Mutating a minibinder against a GYD domain-containing protein

The starting design is a 90-residue minibinder with helices and three strands, and it sits along an exposed strand of its target, a GYD domain-containing protein from a Betaproteobacteria bacterium. All structures and effects on binding described here are computed predictions, and none comes from an experiment.

Target sequence: MPLYVVQMFYATLKESAPLVAEAKSAVAALSKNDFILMGFGEHTSAIAFVSNEPEANMTAQFGRIRGDRFSLVAFEAAWFLGGNLPKPASDWLERHKPSPFKGG

Starting design: MTRRERRRFARELRRAFRRLLRRFGASRLRTRRFQRAVKRMVDRVAARFGVPAFNLLLARSPDGREVTLFVILPEPDGSNYVISITIRLS

In silico complex, binder last:
Amino acid sequence: MPLYVVQMFYATLKESAPLVAEAKSAVAALSKNDFILMGFGEHTSAIAFVSNEPEANMTAQFGRIRGDRFSLVAFEAAWFLGGNLPKPASDWLERHKPSPFKGG
Amino acid sequence: MTRRERRRFARELRRAFRRLLRRFGASRLRTRRFQRAVKRMVDRVAARFGVPAFNLLLARSPDGREVTLFVILPEPDGSNYVISITIRLS
């Protein structure tokens, strides 16, 4: 099942809660509740999720809500574990980490 | 880490990540060699800033024109802090 990340953008952390709530609602529907909130930064946050929904449907959903505040990214990544992160988030990401791409 | 220290950490990560992208080029982003180089770069910068633990995630935008490095740090209250570094490839 493909792995996606949606980024949320905000001017201040104070503004993040309603935006994150909207993103969580959309992601829950798209992923059948199989997602993890990656955390909060000063101006951005991100949710990782898995979904079989067409990418176009996801783009439309986030665009309809607050298109200038969301960015959907396709997942091409290496996952590196560098310490003692909270187990639920670390375990979720480890279960869904993308395979290393073959070839150079 | 204070807010100011996090900003400095993020700035240094951005500089180093951009340098790696220039050296490897866009065609090499999916290779294990590039991914290990990113991990080694983040380890080095994290050590300089006293960051003992983190998770990494690389993502590419749907149009393929941007790459984002996520660095996820634990907070003392058990939450996560996310640093996001996006570089345009063209």

The binder's first strand pairs through backbone hydrogen bonds with the target segment from Ala74 to Phe80. Its second strand lies against the target's Val5, Gln7 and Met38, and its third pairs with the target's Phe40. From the binder's first helix, Arg7 forms a salt bridge with the target's Glu42. Each step makes one mutation in the best design so far and is compared with that design.

1. What does tryptophan in place of Leu57, in the binder's first strand, do? Result: The design is predicted to bind far more weakly, and the mutation is dropped. Leucine rests against the target's Met38, Phe75 and Trp79, whereas with tryptophan no reliable bound arrangement emerges. The double ring is probably too bulky for this space.

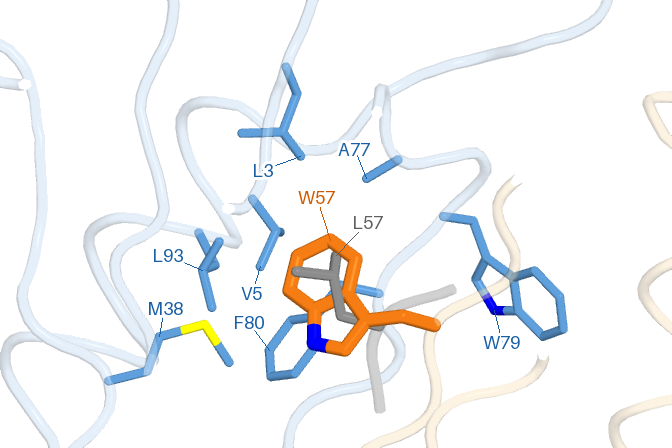
Tryptophan in place of Leu57 near the target's Met38, Trp79 and Phe80, with the old side chain gray, the new one orange and target residues blue. The close-ups each come from a single predicted structure, whose polar contacts are dashed; the text follows the consensus of the predictions, so the two can differ.

2. How does methionine in place of Phe54, in the loop before the first strand, fare? Result: Predicted affinity is much lower, so phenylalanine stays. Its backbone bonds to that of the target's Gly82, and the mutant cannot be placed with confidence. Methionine could make the same bond, so the contacts do not explain the loss.

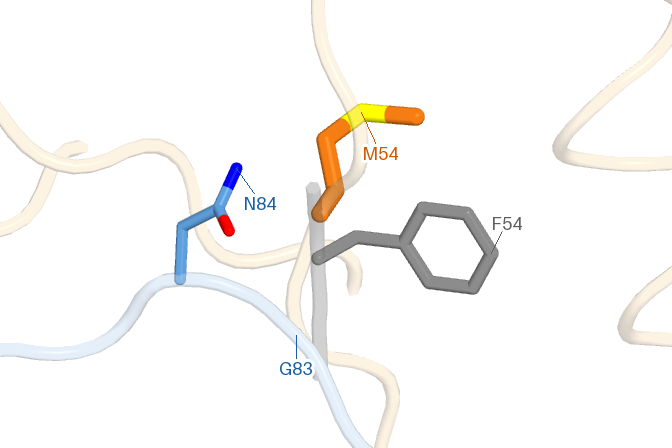
Methionine in place of Phe54, with the target's Gly83 and Asn84.

3. What follows from aspartate in place of Ser84, in the third strand? Result: The modelled interaction is about as strong as before, and serine is retained. Aspartate preserves the hydrogen bond to the target's Gln7 and adds one to Thr44, while the binder's Ala53 gains contact with the target's Asn84. The cost of partly burying a charge may cancel these gains.

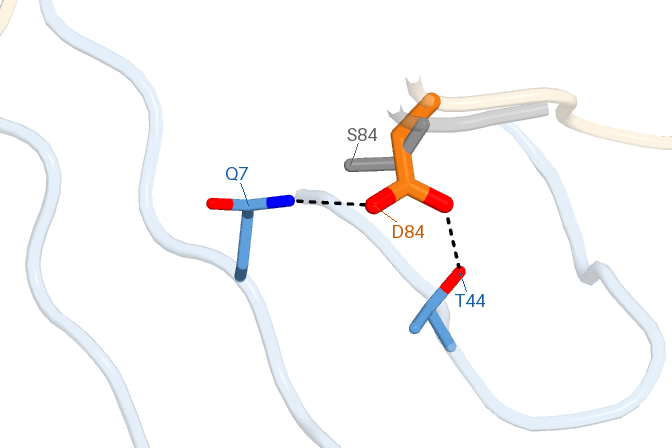
Aspartate in place of Ser84, with the target's Gln7 and Thr44.

4. How does the complex respond to tryptophan in place of Asn55, at the start of the first strand? Result: The mutation is predicted to destabilize it greatly and is set aside. Asparagine nestles against the target's Leu81 and Leu85, but the tryptophan version has no dependable pose. A large ring plausibly crowds the target loop here.

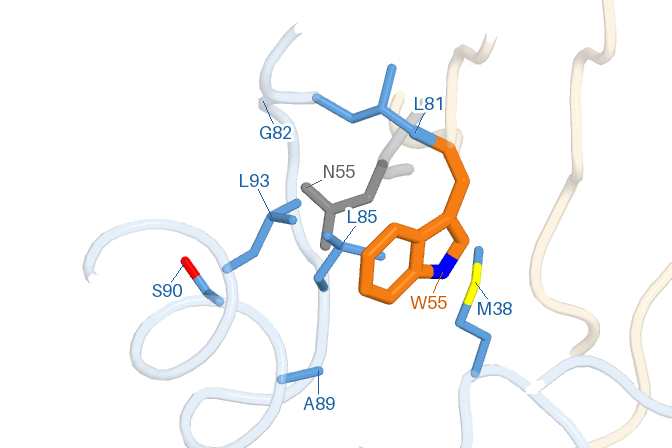
Tryptophan in place of Asn55, with the target's Leu81, Gly82, Leu85 and Ser90.

5. What is the effect of phenylalanine in place of Thr68, in the second strand? Result: The modelled interaction gets much weaker, and threonine remains. It only grazes the target's Gln7, yet replacing it leaves the binding mode uncertain. Light contact need not mean spare room, and the ring may simply not fit.

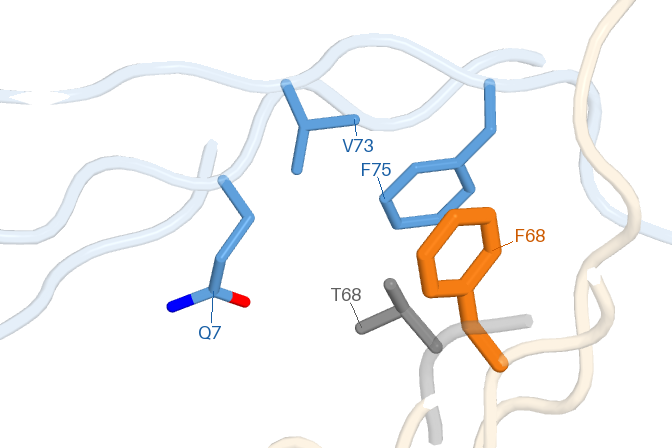
Phenylalanine in place of Thr68, with the target's Gln7, Val73 and Phe75.

6. What about valine in place of Phe70, also in the second strand? Result: Predicted affinity falls sharply, so the mutation is discarded. Phenylalanine covers the target's Val5, Gln7 and Met38, and without it no convincing complex is predicted. Valine is likely too short to span this largely nonpolar patch.

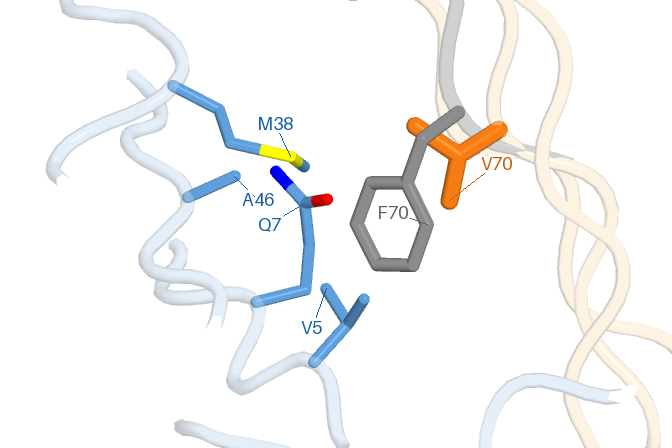
Valine in place of Phe70, with the target's Val5, Gln7, Met38 and Ala46.

7. What happens with valine in place of Leu56, in the first strand? Result: This design is predicted to bind much more weakly, and leucine is kept. Leucine lies against the target's Phe80 and shares a backbone hydrogen bond with it, while the valine version has no well-defined position. Valine generally suits strands, so lost reach or poorer packing within the binder may be responsible.

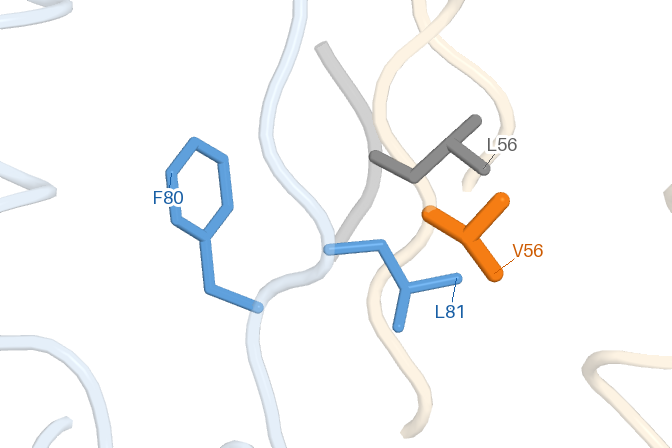
Valine in place of Leu56, with the target's Phe80 and Leu81.

8. What does aspartate in place of Asn55, in the first strand, do? Result: The mutation is predicted to stabilize the complex greatly, and this becomes the best design so far. Where asparagine met the target's Leu81 and Leu85, aspartate contacts Phe80, Gly82 and Leu85 and hydrogen-bonds to Ser90 and the backbone of Asn84. A compact carboxylate is a good acceptor for such hydroxyl and backbone groups, which may explain the gain. The strand pairing also shifts, with the binder's Arg60 now bonding to the backbone of the target's Glu76 instead of Ala74. The binder's Leu57 and Ala59 change neighbors, and its Leu29, Arg30 and Arg32 gain contacts, so the benefit may extend beyond one side chain.

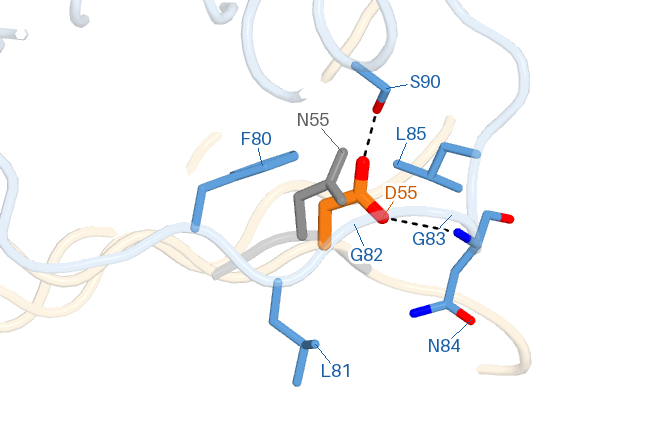
Aspartate in place of Asn55, with the target's Phe80, Gly82, Asn84, Leu85 and Ser90.

9. How does leucine in place of Arg60, toward the end of the first strand, fare? Result: Predicted affinity is far lower, so arginine stays. The backbone bond to the target's Glu76 survives, and the binder's Asp55 gains a bond to the target's Gly83. However, the binder's Arg7 and Tyr81 lose their links to the target's Glu42. Removing a positive charge near Glu76 may hurt, but the local contacts do not account for so large a drop.

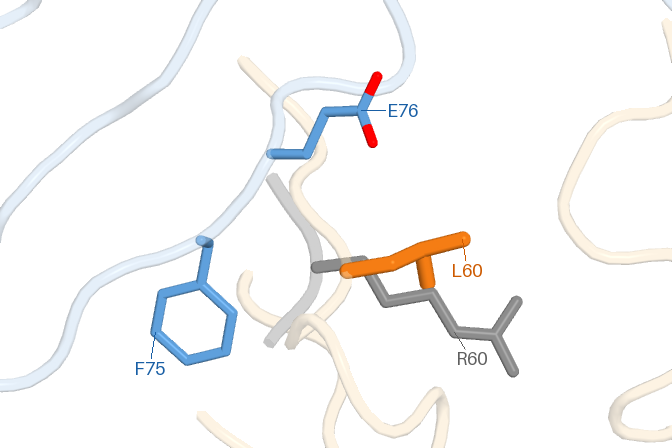
Leucine in place of Arg60, with the target's Phe75 and Glu76.

10. What comes of leucine in place of Asp55, in the first strand? Result: The modelled interaction gets far weaker, and aspartate is retained. Leucine cannot reproduce the side-chain hydrogen bonds to the target's Asn84 and Ser90, and the prediction finds no trustworthy pose. Together with step 4, this suggests that the site prefers a small polar group to a hydrophobic one.

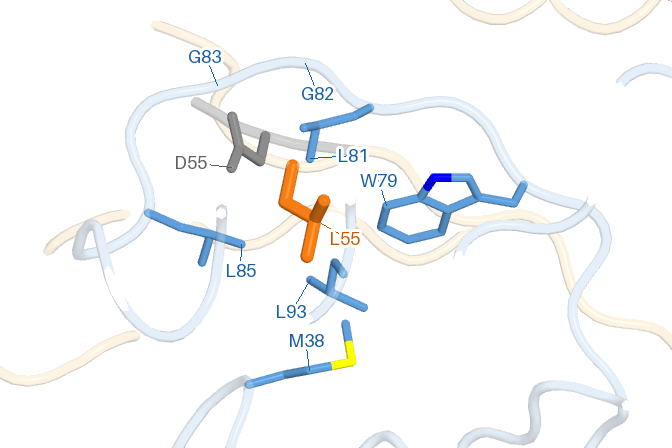
Leucine in place of Asp55, with the target's Leu81, Gly82, Gly83 and Leu85.

11. What is the effect of tryptophan in place of Ala59, in the first strand? Result: It is predicted to destabilize the complex severely and is left behind. Alanine's methyl group sits against the target's Phe75, whereas the tryptophan version cannot be reliably positioned. A large side chain here probably pushes the paired strands apart.

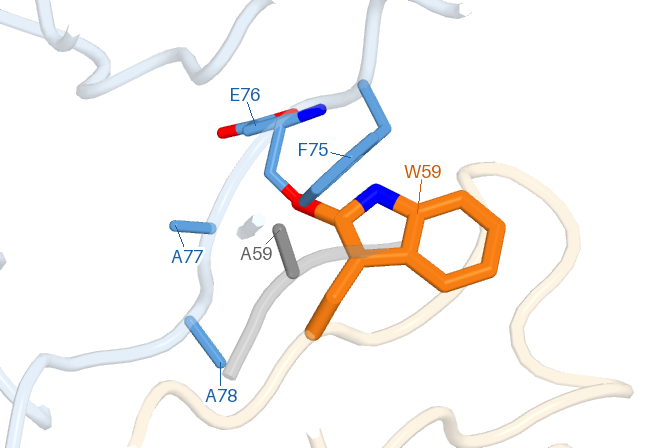
Tryptophan in place of Ala59, with the target's Phe75, Glu76 and Ala77.

12. What happens with glutamine in place of Leu57, in the first strand? Result: The design is predicted to bind far more weakly, so leucine remains. It now lies among the target's Val5, Phe80 and Leu93, and glutamine leaves the pose unresolved. Burying an amide among nonpolar groups is usually costly. With step 1, this points to a need for a medium-sized hydrophobic residue.

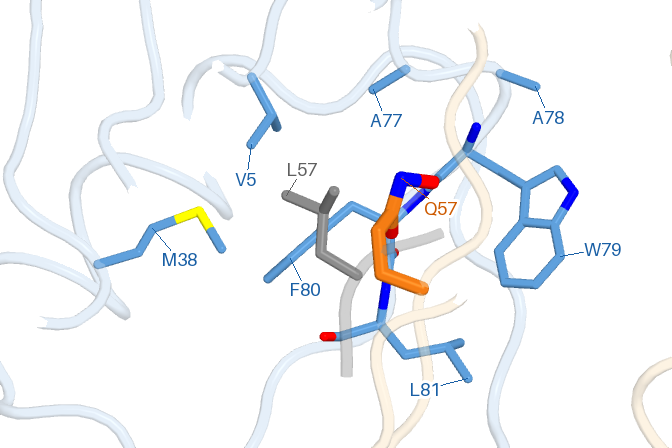
Glutamine in place of Leu57, with the target's Val5, Ala77 and Phe80.

13. How does the complex respond to glutamate in place of Leu58, midway along the first strand? Result: Predicted affinity is lower, and the mutation is dropped. Glutamate keeps the backbone bonds to the target's Ala78 and Trp79, still touches Trp79 and adds a hydrogen bond to it. Nearby binder residues gain contacts, but the binder's Leu29 loses its bond to the target's Trp79, and the first helix loses its hold on the target's Glu42. A charged group may be a poorer cover for the tryptophan ring.

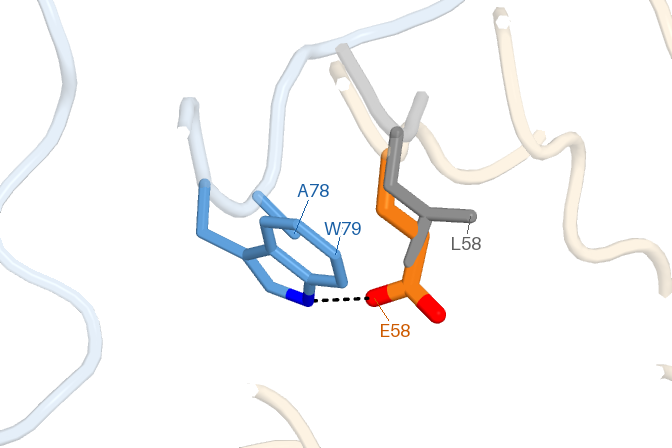
Glutamate in place of Leu58, with the target's Ala78 and Trp79.

14. What does leucine in place of Val82, in the third strand, do? Result: The design is predicted to bind more tightly and becomes the best design so far. Leucine keeps valine's contacts with the target's Met38 and Gly39 and its backbone bond to Phe40, while also settling against Phe40, Ser45 and Ala46. Filling this space appears to outweigh losses elsewhere, including the bond from the binder's Asp55 to the target's Asn84.

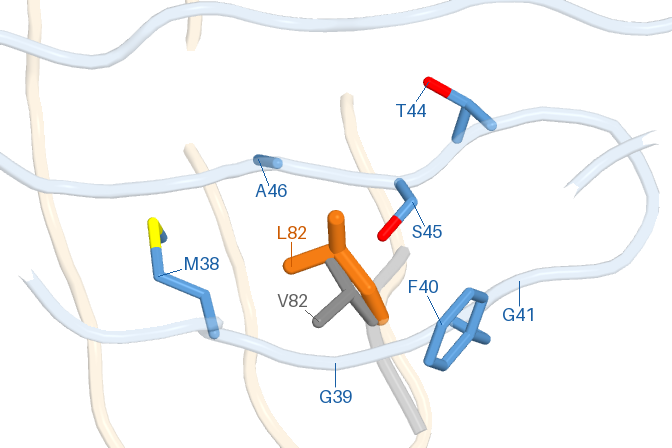
Leucine in place of Val82, with the target's Met38, Gly39, Phe40, Ser45 and Ala46.

15. What follows from leucine in place of Pro62, in the loop after the first strand? Result: The modelled interaction gets stronger, making this the best design so far. Proline touches only the target's Ala74, while leucine also reaches Tyr4, Glu55, Met58, Phe75 and Glu76 and forms a backbone bond with Ala74. Unlike proline, leucine has a backbone NH to donate. Longer strand pairing and wider packing probably both help, although the binder's Arg3 loses a salt bridge to the target's Glu42 and its Phe34 leaves the target's Trp79.

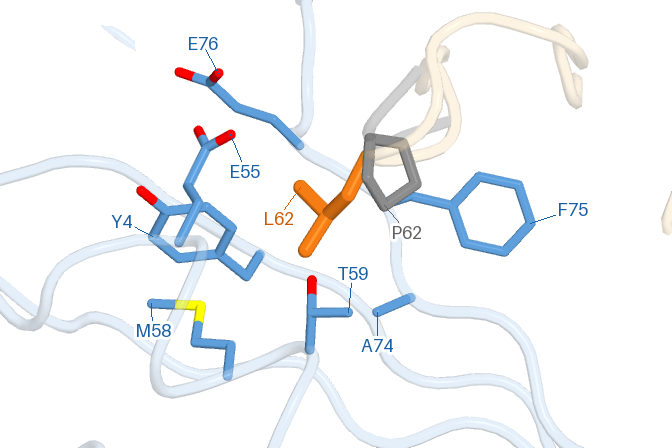
Leucine in place of Pro62, with the target's Tyr4, Glu55, Met58, Ala74 and Phe75.

16. How does methionine in place of Leu58, in the first strand, fare? Result: Predicted affinity is essentially unchanged, so leucine stays. Both residues lie against the target's Ala78 and Trp79 and make the same backbone bonds, with minor shifts elsewhere. Set beside step 13, this suggests that nonpolar character matters more here than exact shape.

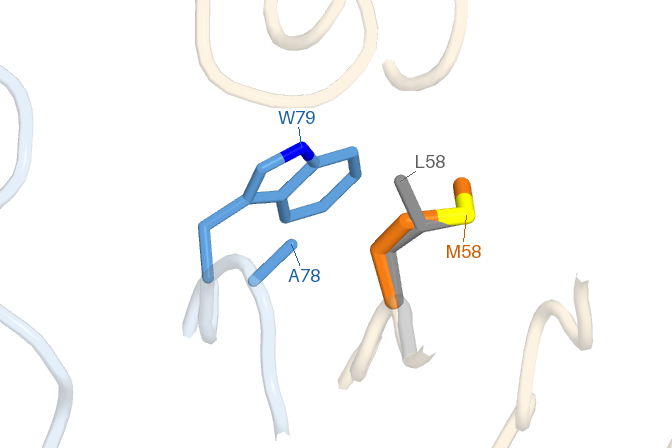
Methionine in place of Leu58, with the target's Ala78 and Trp79.

17. What is the effect of tyrosine in place of Leu82, in the third strand? Result: The design is predicted to bind about as tightly, and leucine is kept. Tyrosine retains most of leucine's contacts and hydrogen-bonds to the target's Gln7, Thr44 and the backbone of Ser45, but gives up Met38. The site evidently has room beyond valine, though the new bonds may only repay the cost of taking a hydroxyl out of water.

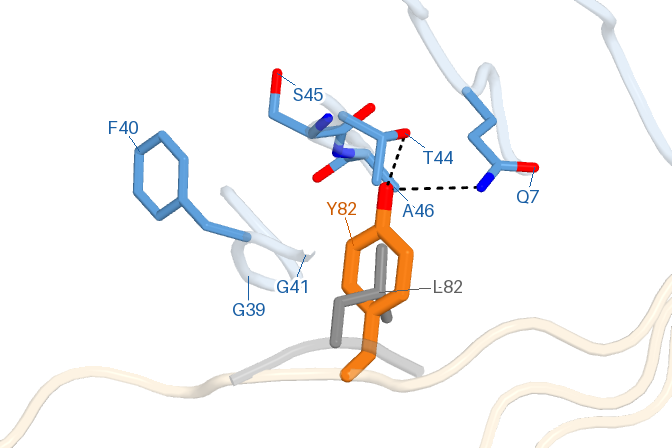
Tyrosine in place of Leu82, with the target's Gln7, Phe40, Thr44 and Ser45.

18. What happens with phenylalanine in place of Leu29, in a binder loop? Result: The predicted stability of the complex hardly moves, and the mutation is not carried forward. A backbone hydrogen bond to the target's Trp79 gives way to contact with Ala78, which looks like an even trade.

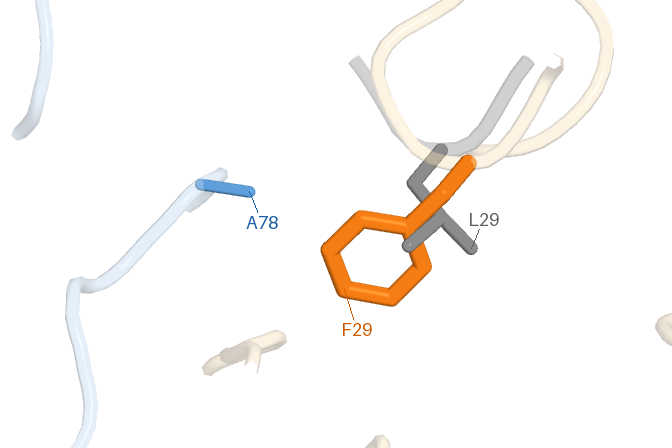
Phenylalanine in place of Leu29, with the target's Ala78.

19. What does alanine in place of Ile72, in the second strand, do? Result: The modelled interaction stays about the same, and isoleucine remains. It only brushes the target's Met38, Leu85 and Leu93, and alanine keeps just a faint contact with Leu85. The binder's Leu57 picks up contact with the target's Met38, perhaps compensating, while its Leu82 loses touch with the target's Ser45.

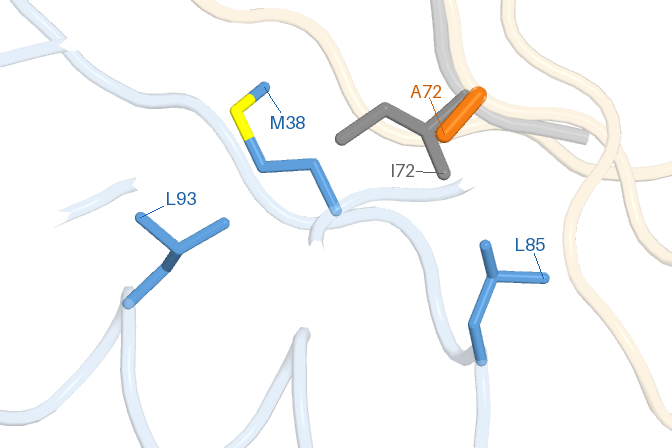
Alanine in place of Ile72, with the target's Met38, Leu85 and Leu93.

The best design overall comes from step 15 and carries aspartate in place of Asn55, leucine in place of Pro62 and leucine in place of Val82. It is predicted to bind far more tightly than the starting design, and its interface is modelled with confidence.

Final design: MTRRERRRFARELRRAFRRLLRRFGASRLRTRRFQRAVKRMVDRVAARFGVPAFDLLLARSLDGREVTLFVILPEPDGSNYLISITIRLS

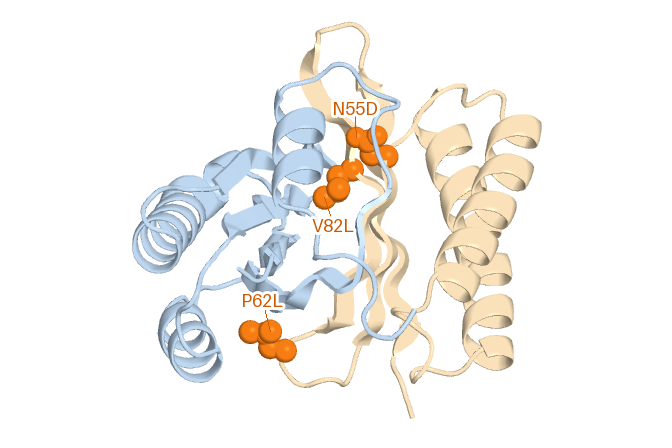
The whole final complex, with the target pale blue, the binder pale orange and the side chains that differ from the start as orange spheres.

The predictions favor a binder that pairs one strand with the target from Ala74 to Leu81 and another with the target's Phe40. At one end of the main strand, they favor aspartate at binder position 55, bonding to the target's Ser90. At the other, they favor leucine at 62, offering a backbone bond and nonpolar bulk near the target's Tyr4 and Met58. Between them, the binder does best with leucine at 56 and 57, leucine or methionine at 58 against the target's Trp79, a small alanine at 59 against the target's Phe75, and arginine at 60. On the other strands, phenylalanine at 70 covers the target's Val5 and Met38, and leucine or tyrosine at 82 fills the space by the target's Phe40 and Ala46. Binder positions 29, 72 and 84 tolerate the substitutions tried.

The predictions argue against large rings at binder positions 55, 57, 59 and 68, leucine at 55 or 60, glutamine at 57, glutamate at 58, valine at 56 or 70, and methionine at 54. They favor matching each side chain's size and polarity to its site, since extra hydrogen bonds alone do not reliably raise predicted affinity.